Scientist: The target is a PadR family transcriptional regulator from Coriobacteriia, possibly just one domain of it, and the binder is a 63-residue helical miniprotein.

Target sequence: MPHGDCGGPSTSTRTSCCRRRGGGGGALAEPAALAALLHSGGYGYDMRKIILDKTGGKVDVDVGGLYRSLRRLEEEGAVVSRWCDEQVGPRRREYELTQQGAELAEQWLDVLRDRQRLDELLVDLLESGLHQLDENTEVPEKEG

Starting binder: SNLSPANRRLVRALTRYWLETGDEGAMDEIYDVVEERIASESEQDRVLKAVITRVEAELAAAQ

Structure prediction before any mutation:
């Protein structure tokens, strides 16, 4: 049974997604997998490389998290897969995004855009606070 | 996570094979081993992340 504590974007209070700083990697694996399928699709083995290439190396999602996300997405109907029995050599599994998966990707885009907005608010708070600190430091003769 | 020494060797070998070839069946076999022996999904993920990272480092050092 997949662990769904950080469920789909339909909830705005996803604790593990919102509170985890990118060190764990798993919180962004689902939107990363959806993004990889939108760009190239198909072979799960390639998805981490696709994400790294498309993001200039800046988004590196843990492979285990990607495969866990693909398994959960398939259970939920957002992705389908099939084995390529006609292949000689390594066994291949091809993944396809369903219409439900495309809709989920749109929802993730909205969630990520909201996170950007929140980050901008924090940047503004830090910048204003640091300006006040610098102003206090620039008048050292107040001790008179 | 308490994988037996034999199961740790099996998971490492499967991980190496997957990294070298892209064989998706090897990944299913890895999940079969860890799911049967580790109940917690978060612990399964930690074990898998650790073994992949280790084997990646081993392959990089060999080249």

What is the site like?

Colleague: It is rich in arginine. The target's helices present Tyr45, Arg48, Val63, Gly64, Tyr67, Arg68, Arg71 and Arg72, its strands add Trp83 and Arg93, and its loops supply Asp62, Pro90, Arg91 and Arg92. All the structures and binding outcomes here are computed estimates, and none has been measured.

Scientist: Take the binder edit D28E. What does it mean for binding?

Colleague: Binding is predicted to improve, so this becomes the working design. Asp28, in the binder's second helix, forms salt bridges with target Arg71 and Arg93 and rests against Trp83. Glu28 keeps the same partners. Its extra methylene may let the charge reach them more comfortably, but the contacts alone don't explain the gain.

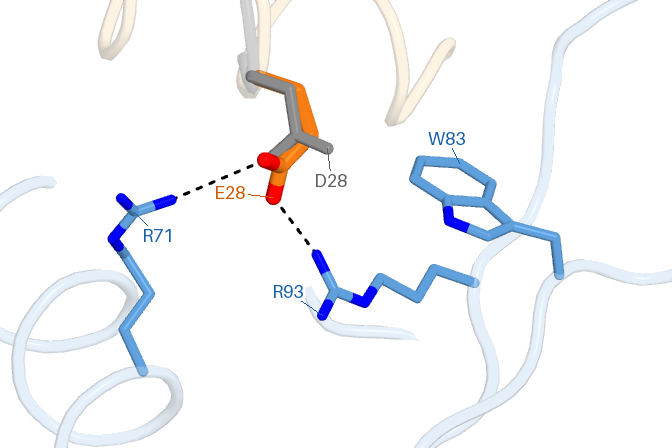
D28E beside target Arg71, Trp83 and Arg93, with the old side chain gray, the new one orange and target residues blue. Dashes in these pictures mark polar contacts in a single prediction; a bond that most other predictions lack is treated as absent in the text.

Scientist: Rank E24N/Q44R/I52Y against the working design.

Colleague: The working design is predicted to bind far more strongly, and the variant has no reliable placement. Binder Glu24, in helix 2, sits among target Gly44, Tyr45, Tyr67, Trp83, Arg92 and Arg93, hydrogen bonding to Tyr67 and the Tyr45 backbone. In binder helix 3, Gln44 hydrogen bonds to target Arg68 and Ile52 touches Val63. Losing an acid, adding a positive charge near Arg68 or crowding Val63 could each be responsible.

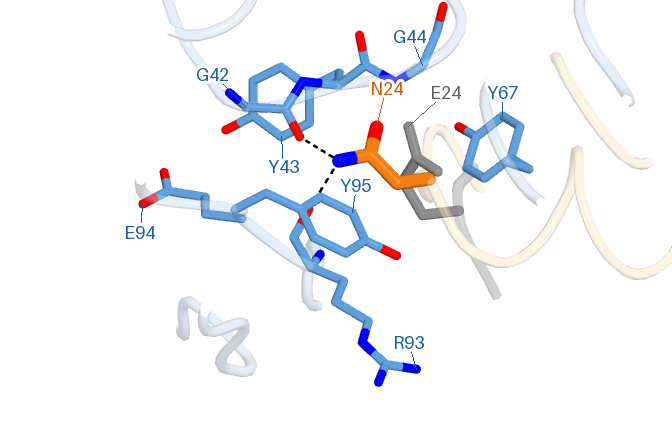
E24N near target Tyr43, Gly44, Tyr67, Arg93 and Tyr95.

Scientist: Would ordering E24D give me a better binder?

Colleague: No, a worse one by prediction. Binder Asp24 keeps the hydrogen bond to target Tyr67 and the backbone pairing with Arg91, but loses Gly44 and Tyr45. New hydrogen bonds to target Arg92 and the Arg93 backbone don't compensate. The charge is unchanged, so I infer that glutamate's length matters for spanning this pocket.

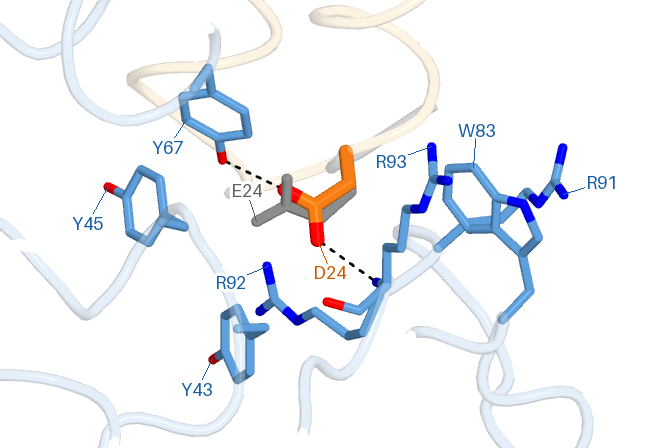
E24D among target Tyr45, Tyr67, Trp83, Arg91, Arg92 and Arg93.

Scientist: How would you describe the impact of D23N?

Colleague: Strongly negative, most likely, with no dependable complex predicted. Asp23, in the loop between the binder's first two helices, lies against target Pro90 and holds Arg91 through a salt bridge and a hydrogen bond to its backbone. Asparagine is nearly the same shape but neutral, which suggests the charge is important here.

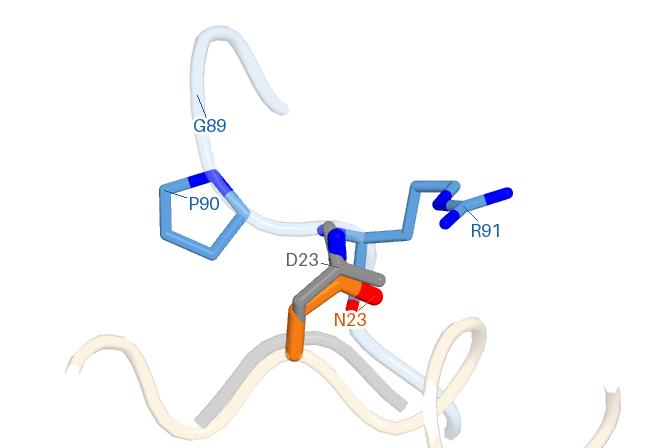
D23N overlaid on the earlier pose, beside target Pro90 and Arg91.

Scientist: How does E24Q/E28D/T53S stack up?

Colleague: Far behind in predicted binding, and its position on the target is uncertain. Binder Gln24 keeps glutamate's length but drops its charge in an arginine-lined pocket, while Asp28 undoes the earlier gain. Thr53, in binder helix 3, has no lasting target contact. I suspect position 24, since the starting design docks with Asp28, but the edits aren't separated.

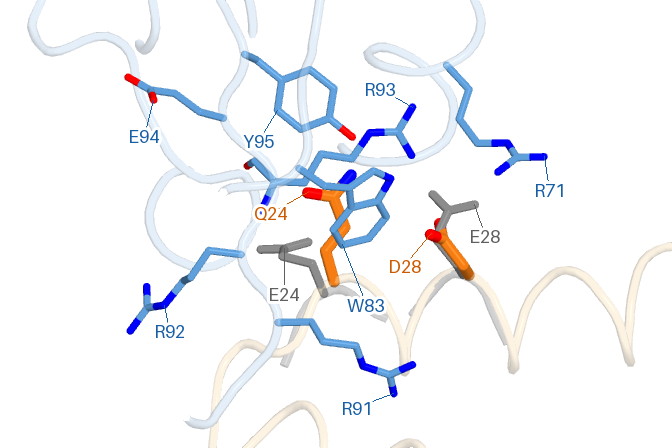
E24Q and E28D overlaid on the earlier pose, near target Arg71, Trp83, Arg91 and Arg93.

Scientist: Sum up the effect of D23E/G25R/E35T.

Colleague: Predicted binding is reduced. Binder Glu23 still touches target Pro90 but loses Arg91. In binder helix 2, Arg25 only grazes Arg91, much as glycine does, and Thr35 gives up the salt bridge to Arg71. The binder shifts: its Glu28 gains target Tyr67 and Tyr95, while its Trp18 leaves Val63 and Tyr67 and its Leu19 releases Tyr45. Weaker pairing with the arginines may underlie that movement.

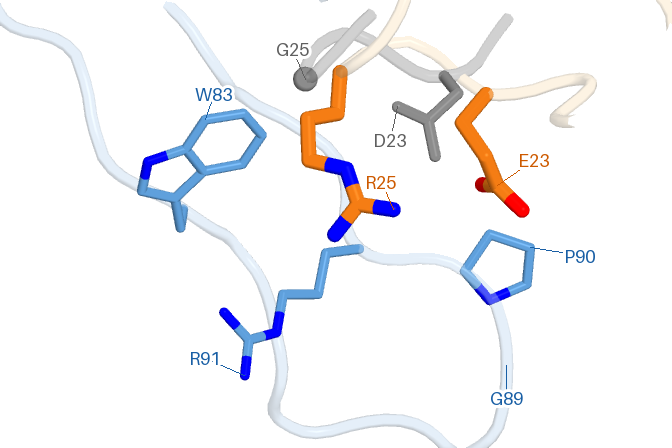
G25R and D23E near target Trp83, Pro90 and Arg91.

Scientist: Which binds more strongly, E24L or the working design?

Colleague: The working design, by a wide predicted margin; the variant finds no convincing pose. Leucine could offer a greasy surface to the target's aromatic rings, but it cannot replace binder Glu24's side-chain hydrogen bonds or complement the nearby arginines. This pocket seems to need polar chemistry as well as filling.

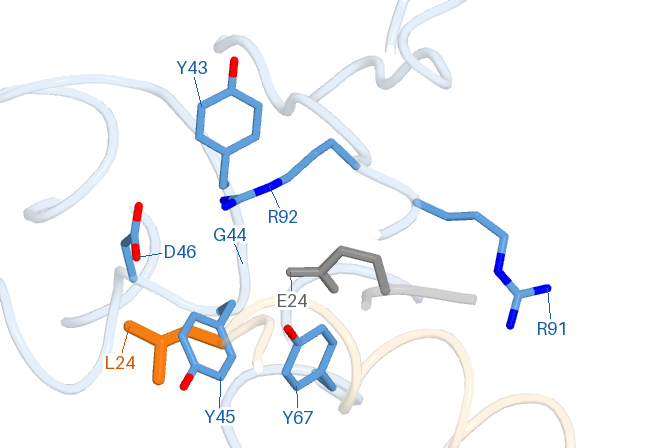
E24L overlaid on the earlier pose, near target Gly44, Tyr45, Tyr67, Arg91 and Arg92.

Scientist: Would E35L/E41W/E56Y be an upgrade?

Colleague: No, it is expected to be much worse, with no trustworthy placement. Binder Glu35 pairs with target Arg71, and in helix 3 Glu41 pairs with Arg68 and Arg72 and Glu56 with Arg48. Hydrophobic or aromatic replacements cannot make those salt bridges, which plausibly explains the loss, though no single edit can be blamed.

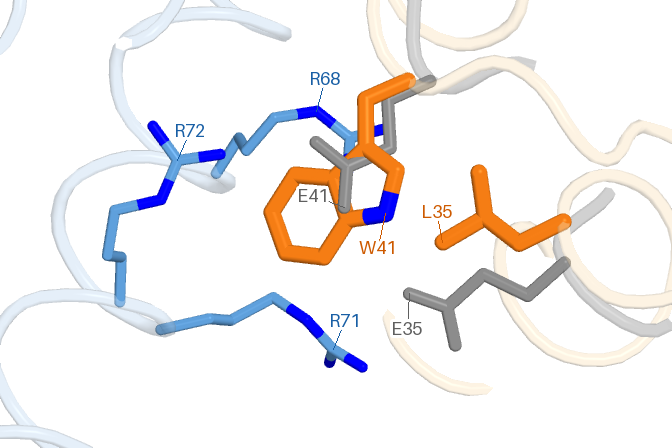
E41W and E35L overlaid on the earlier pose, beside target Arg68, Arg71 and Arg72.

Scientist: What impact does E20Q/E28D/E41D have?

Colleague: Negative, according to the prediction. Binder position 20, in helix 1, makes no stable contact either way. Asp28 keeps its partners, while the shortened Asp41 holds target Arg68 but loses Arg72. Binder Tyr31 gains Arg68, but Trp18, Leu48 and Ile52 lose target Tyr45, Gly64 and Val63, respectively. Shorter acids may fit less well, and reverting position 28 could account for the decline by itself.

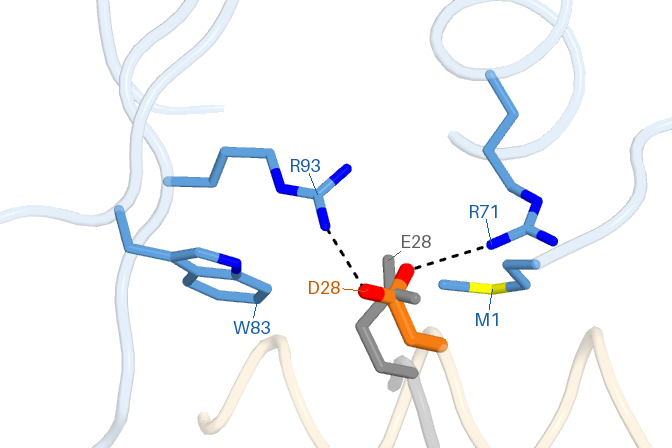
E28D beside target Arg71, Trp83 and Arg93.

Scientist: Where does T21M/A26Q/Q44R stand against the working design?

Colleague: A long way behind, as modelled, without a credible complex. Binder Thr21, in helix 1, leans on target Pro90, and Ala26, in helix 2, just brushes Arg91. Larger side chains might crowd that target loop. Binder Arg44 would also put a positive charge where glutamine hydrogen bonds to target Arg68. Either problem could contribute.

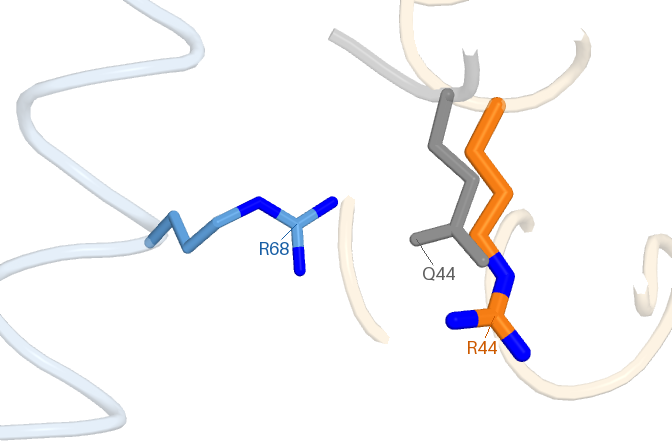
Q44R overlaid on the earlier pose, next to target Arg68.

Scientist: What does D45Q do to binding?

Colleague: It sharply reduces predicted binding and leaves the pose unresolved. Asp45, in binder helix 3, forms a salt bridge with target Arg68. Glutamine is neutral and longer, so the cause could be charge, fit or both. The binder's neighboring Glu41 also pairs with Arg68, yet apparently cannot cover for it.

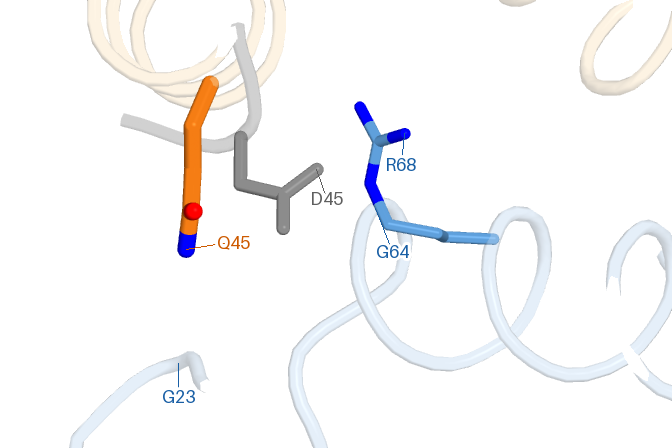
D45Q overlaid on the earlier pose, near target Gly64 and Arg68.

Scientist: Rank L19I against the working design.

Colleague: The working design is predicted to be stronger. Leu19, in binder helix 1, hydrogen bonds through its backbone to target Tyr45, and Ile19 loses that bond. The pose moves, taking binder Trp18 off target Val63 and Tyr67 and bringing binder Glu24 near the like-charged Asp46. Binder Asp23 gains a salt bridge to Arg92 but loses the Arg91 backbone. Isoleucine branches closer to the backbone, which may disturb how this helix sits.

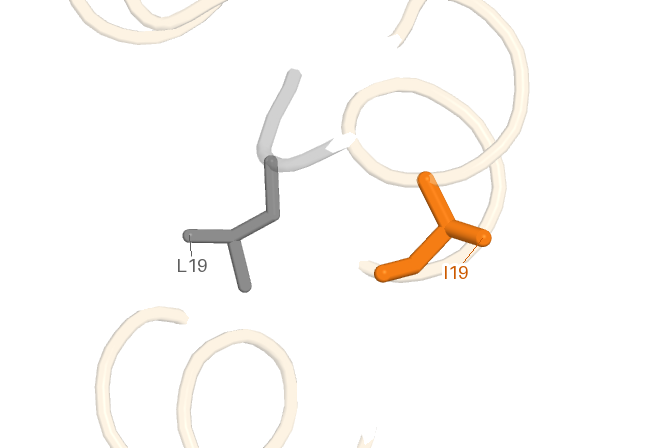
L19I, with the old binder overlaid on the new pose and no target residue near enough to draw.

Scientist: Would I get a better binder from E24S/G25E/Q44Y?

Colleague: No, a far poorer one by prediction, with no clear docking position. Binder Ser24 is neutral and probably too short to span the pocket. Glu25 adds an acid where glycine scarcely meets target Trp83 and Arg91, and Tyr44 puts a bulky ring in place of an amide that bonds to Arg68. Losing Glu24 may be enough, although the others could add to it.

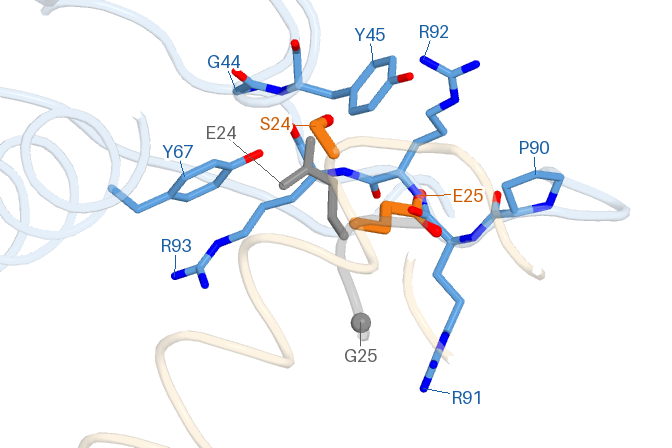
E24S and G25E overlaid on the earlier pose, near target Tyr45, Tyr67, Arg91 and Arg93.

Scientist: How would you describe the impact of Y31E/E41R/I52V?

Colleague: Very negative, most likely; no firm pose is predicted. Tyr31, in binder helix 2, lies against target Tyr67 and Arg71 and hydrogen bonds to the Gly64 backbone. Glutamate offers less nonpolar surface there. Binder Arg41 reverses a charge facing target Arg68 and Arg72, and Val52 trims the side chain touching Val63. Repulsion is an obvious suspect, but it isn't isolated.

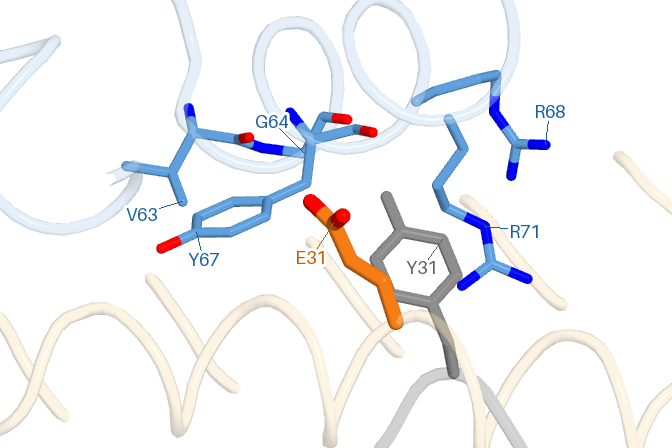
Y31E overlaid on the earlier pose, near target Gly64, Tyr67, Arg68 and Arg71.

Scientist: How does E28D/Y31M/D45N compare?

Colleague: It falls far behind in the predictions and lacks a reliable pose. On the binder, Asp28 shortens the acid between target Arg71 and Arg93, Met31 removes a ring and its hydroxyl, and Asn45 neutralizes a partner of Arg68. That last edit echoes D45Q and fits a need for charge, though it has company here.

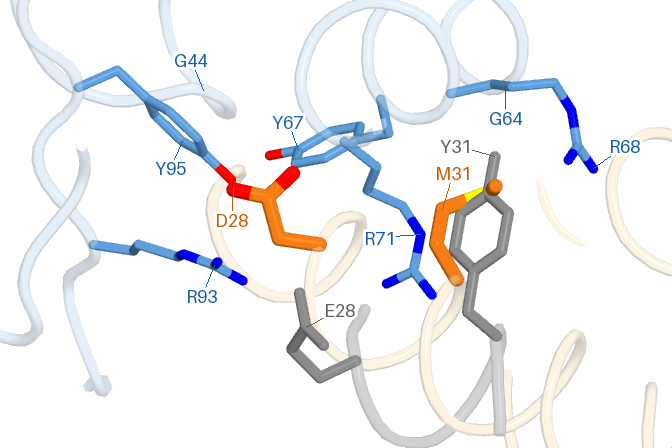
E28D and Y31M overlaid on the earlier pose, near target Gly64, Tyr67, Arg71 and Arg93.

Scientist: Summarise the consequence of T15V/Y31M/L59I.

Colleague: Predicted binding is greatly enhanced, and this becomes the working design. Binder Met31 gives up tyrosine's hydrogen bond and Arg71 contact, and nestles against target Gly64, Tyr67 and Arg68. Binder Asp32 gains a salt bridge to Arg71, and Lys49 gains one to Asp62. Some contacts go, including binder Glu41's salt bridge to Arg68 and Leu48's touch on Gly64.

Flexible methionine may let the helices settle more snugly. Positions 15 and 59, in binder helices 1 and 3, have no steady target contact before or after, but could affect the fold, so the credit is shared. Methionine's presence here also suggests that the previous design suffers from its other edits.

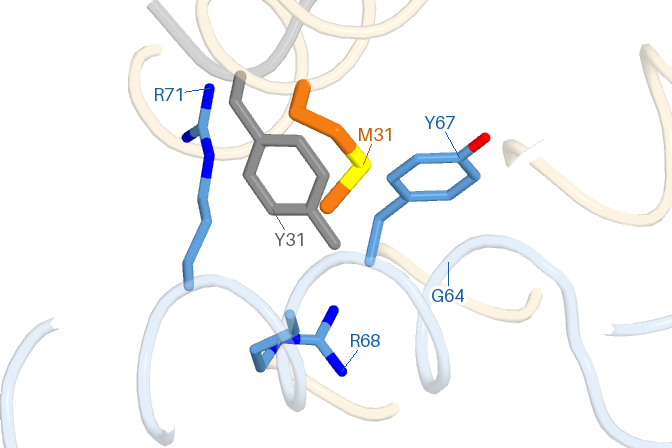
Y31M among target Gly64, Tyr67, Arg68 and Arg71.

Scientist: Which is stronger, T21Y/D23E/D45G or this working design?

Colleague: The working design is predicted to be much stronger, and the variant cannot be placed with confidence. Binder Tyr21 adds bulk by target Pro90, and Glu23 lengthens the acid that holds Arg91. Gly45 relieves a like-charge approach to target Asp62, but sacrifices the Arg68 salt bridge and the side chain available to bond with the Gly65 backbone. Glycine may loosen the helix too.

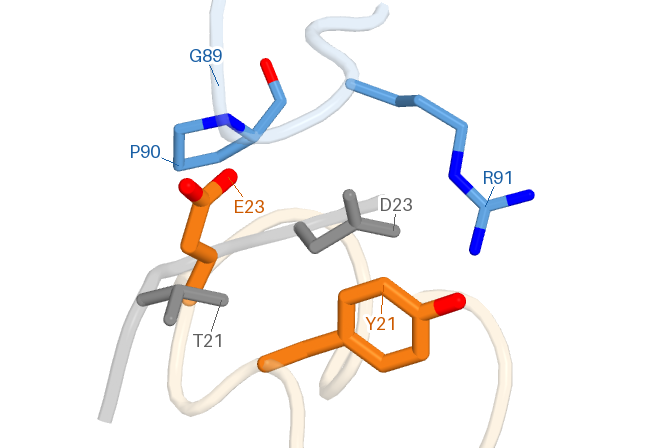
D23E and T21Y overlaid on the earlier pose, beside target Pro90 and Arg91.

Scientist: Which design is best overall?

Colleague: The one carrying T15V/D28E/Y31M/L59I. It has a confidently modelled interface and is predicted to bind far better than the start.

Final binder: SNLSPANRRLVRALVRYWLETGDEGAMEEIMDVVEERIASESEQDRVLKAVITRVEAEIAAAQ

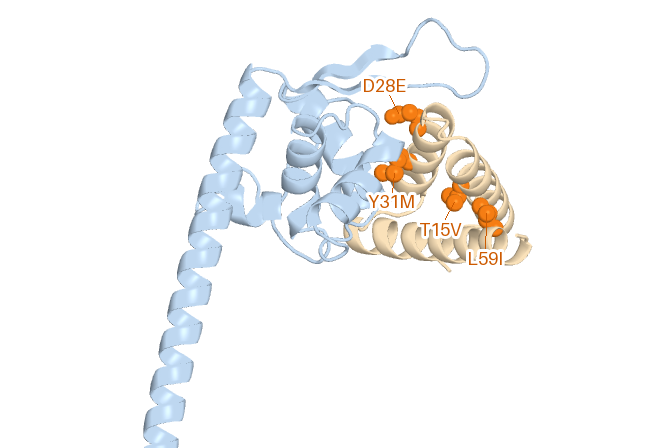
The whole final complex, with the target pale blue, the binder pale orange and side chains that differ from the start as orange spheres.

Scientist: So what does this target want from a binder?

Colleague: The predictions favor acids of the right length facing its arginines. The clearest cases on the binder are Asp23 at target Arg91, Glu24 in the pocket by Tyr45 and Tyr67, Glu28 between Arg71 and Arg93, and Asp45 at Arg68. Binder Glu29, Asp32, Glu35, Glu41 and Glu56 extend that pairing, while Lys49 meets target Asp62.

They also favor nonpolar contact around target Val63 and Tyr67, supplied by binder Trp18, Met27, Met31 and Ile52, with Leu19 kept for its backbone bond to Tyr45. Met31 is favored in combination with Val15 and Ile59. Avoid neutralizing binder positions 23, 24 and 45 or shortening 24 and 28. Positive charges near target Arg68 and extra bulk near Pro90 also look unfavorable, though that evidence comes only from combined edits.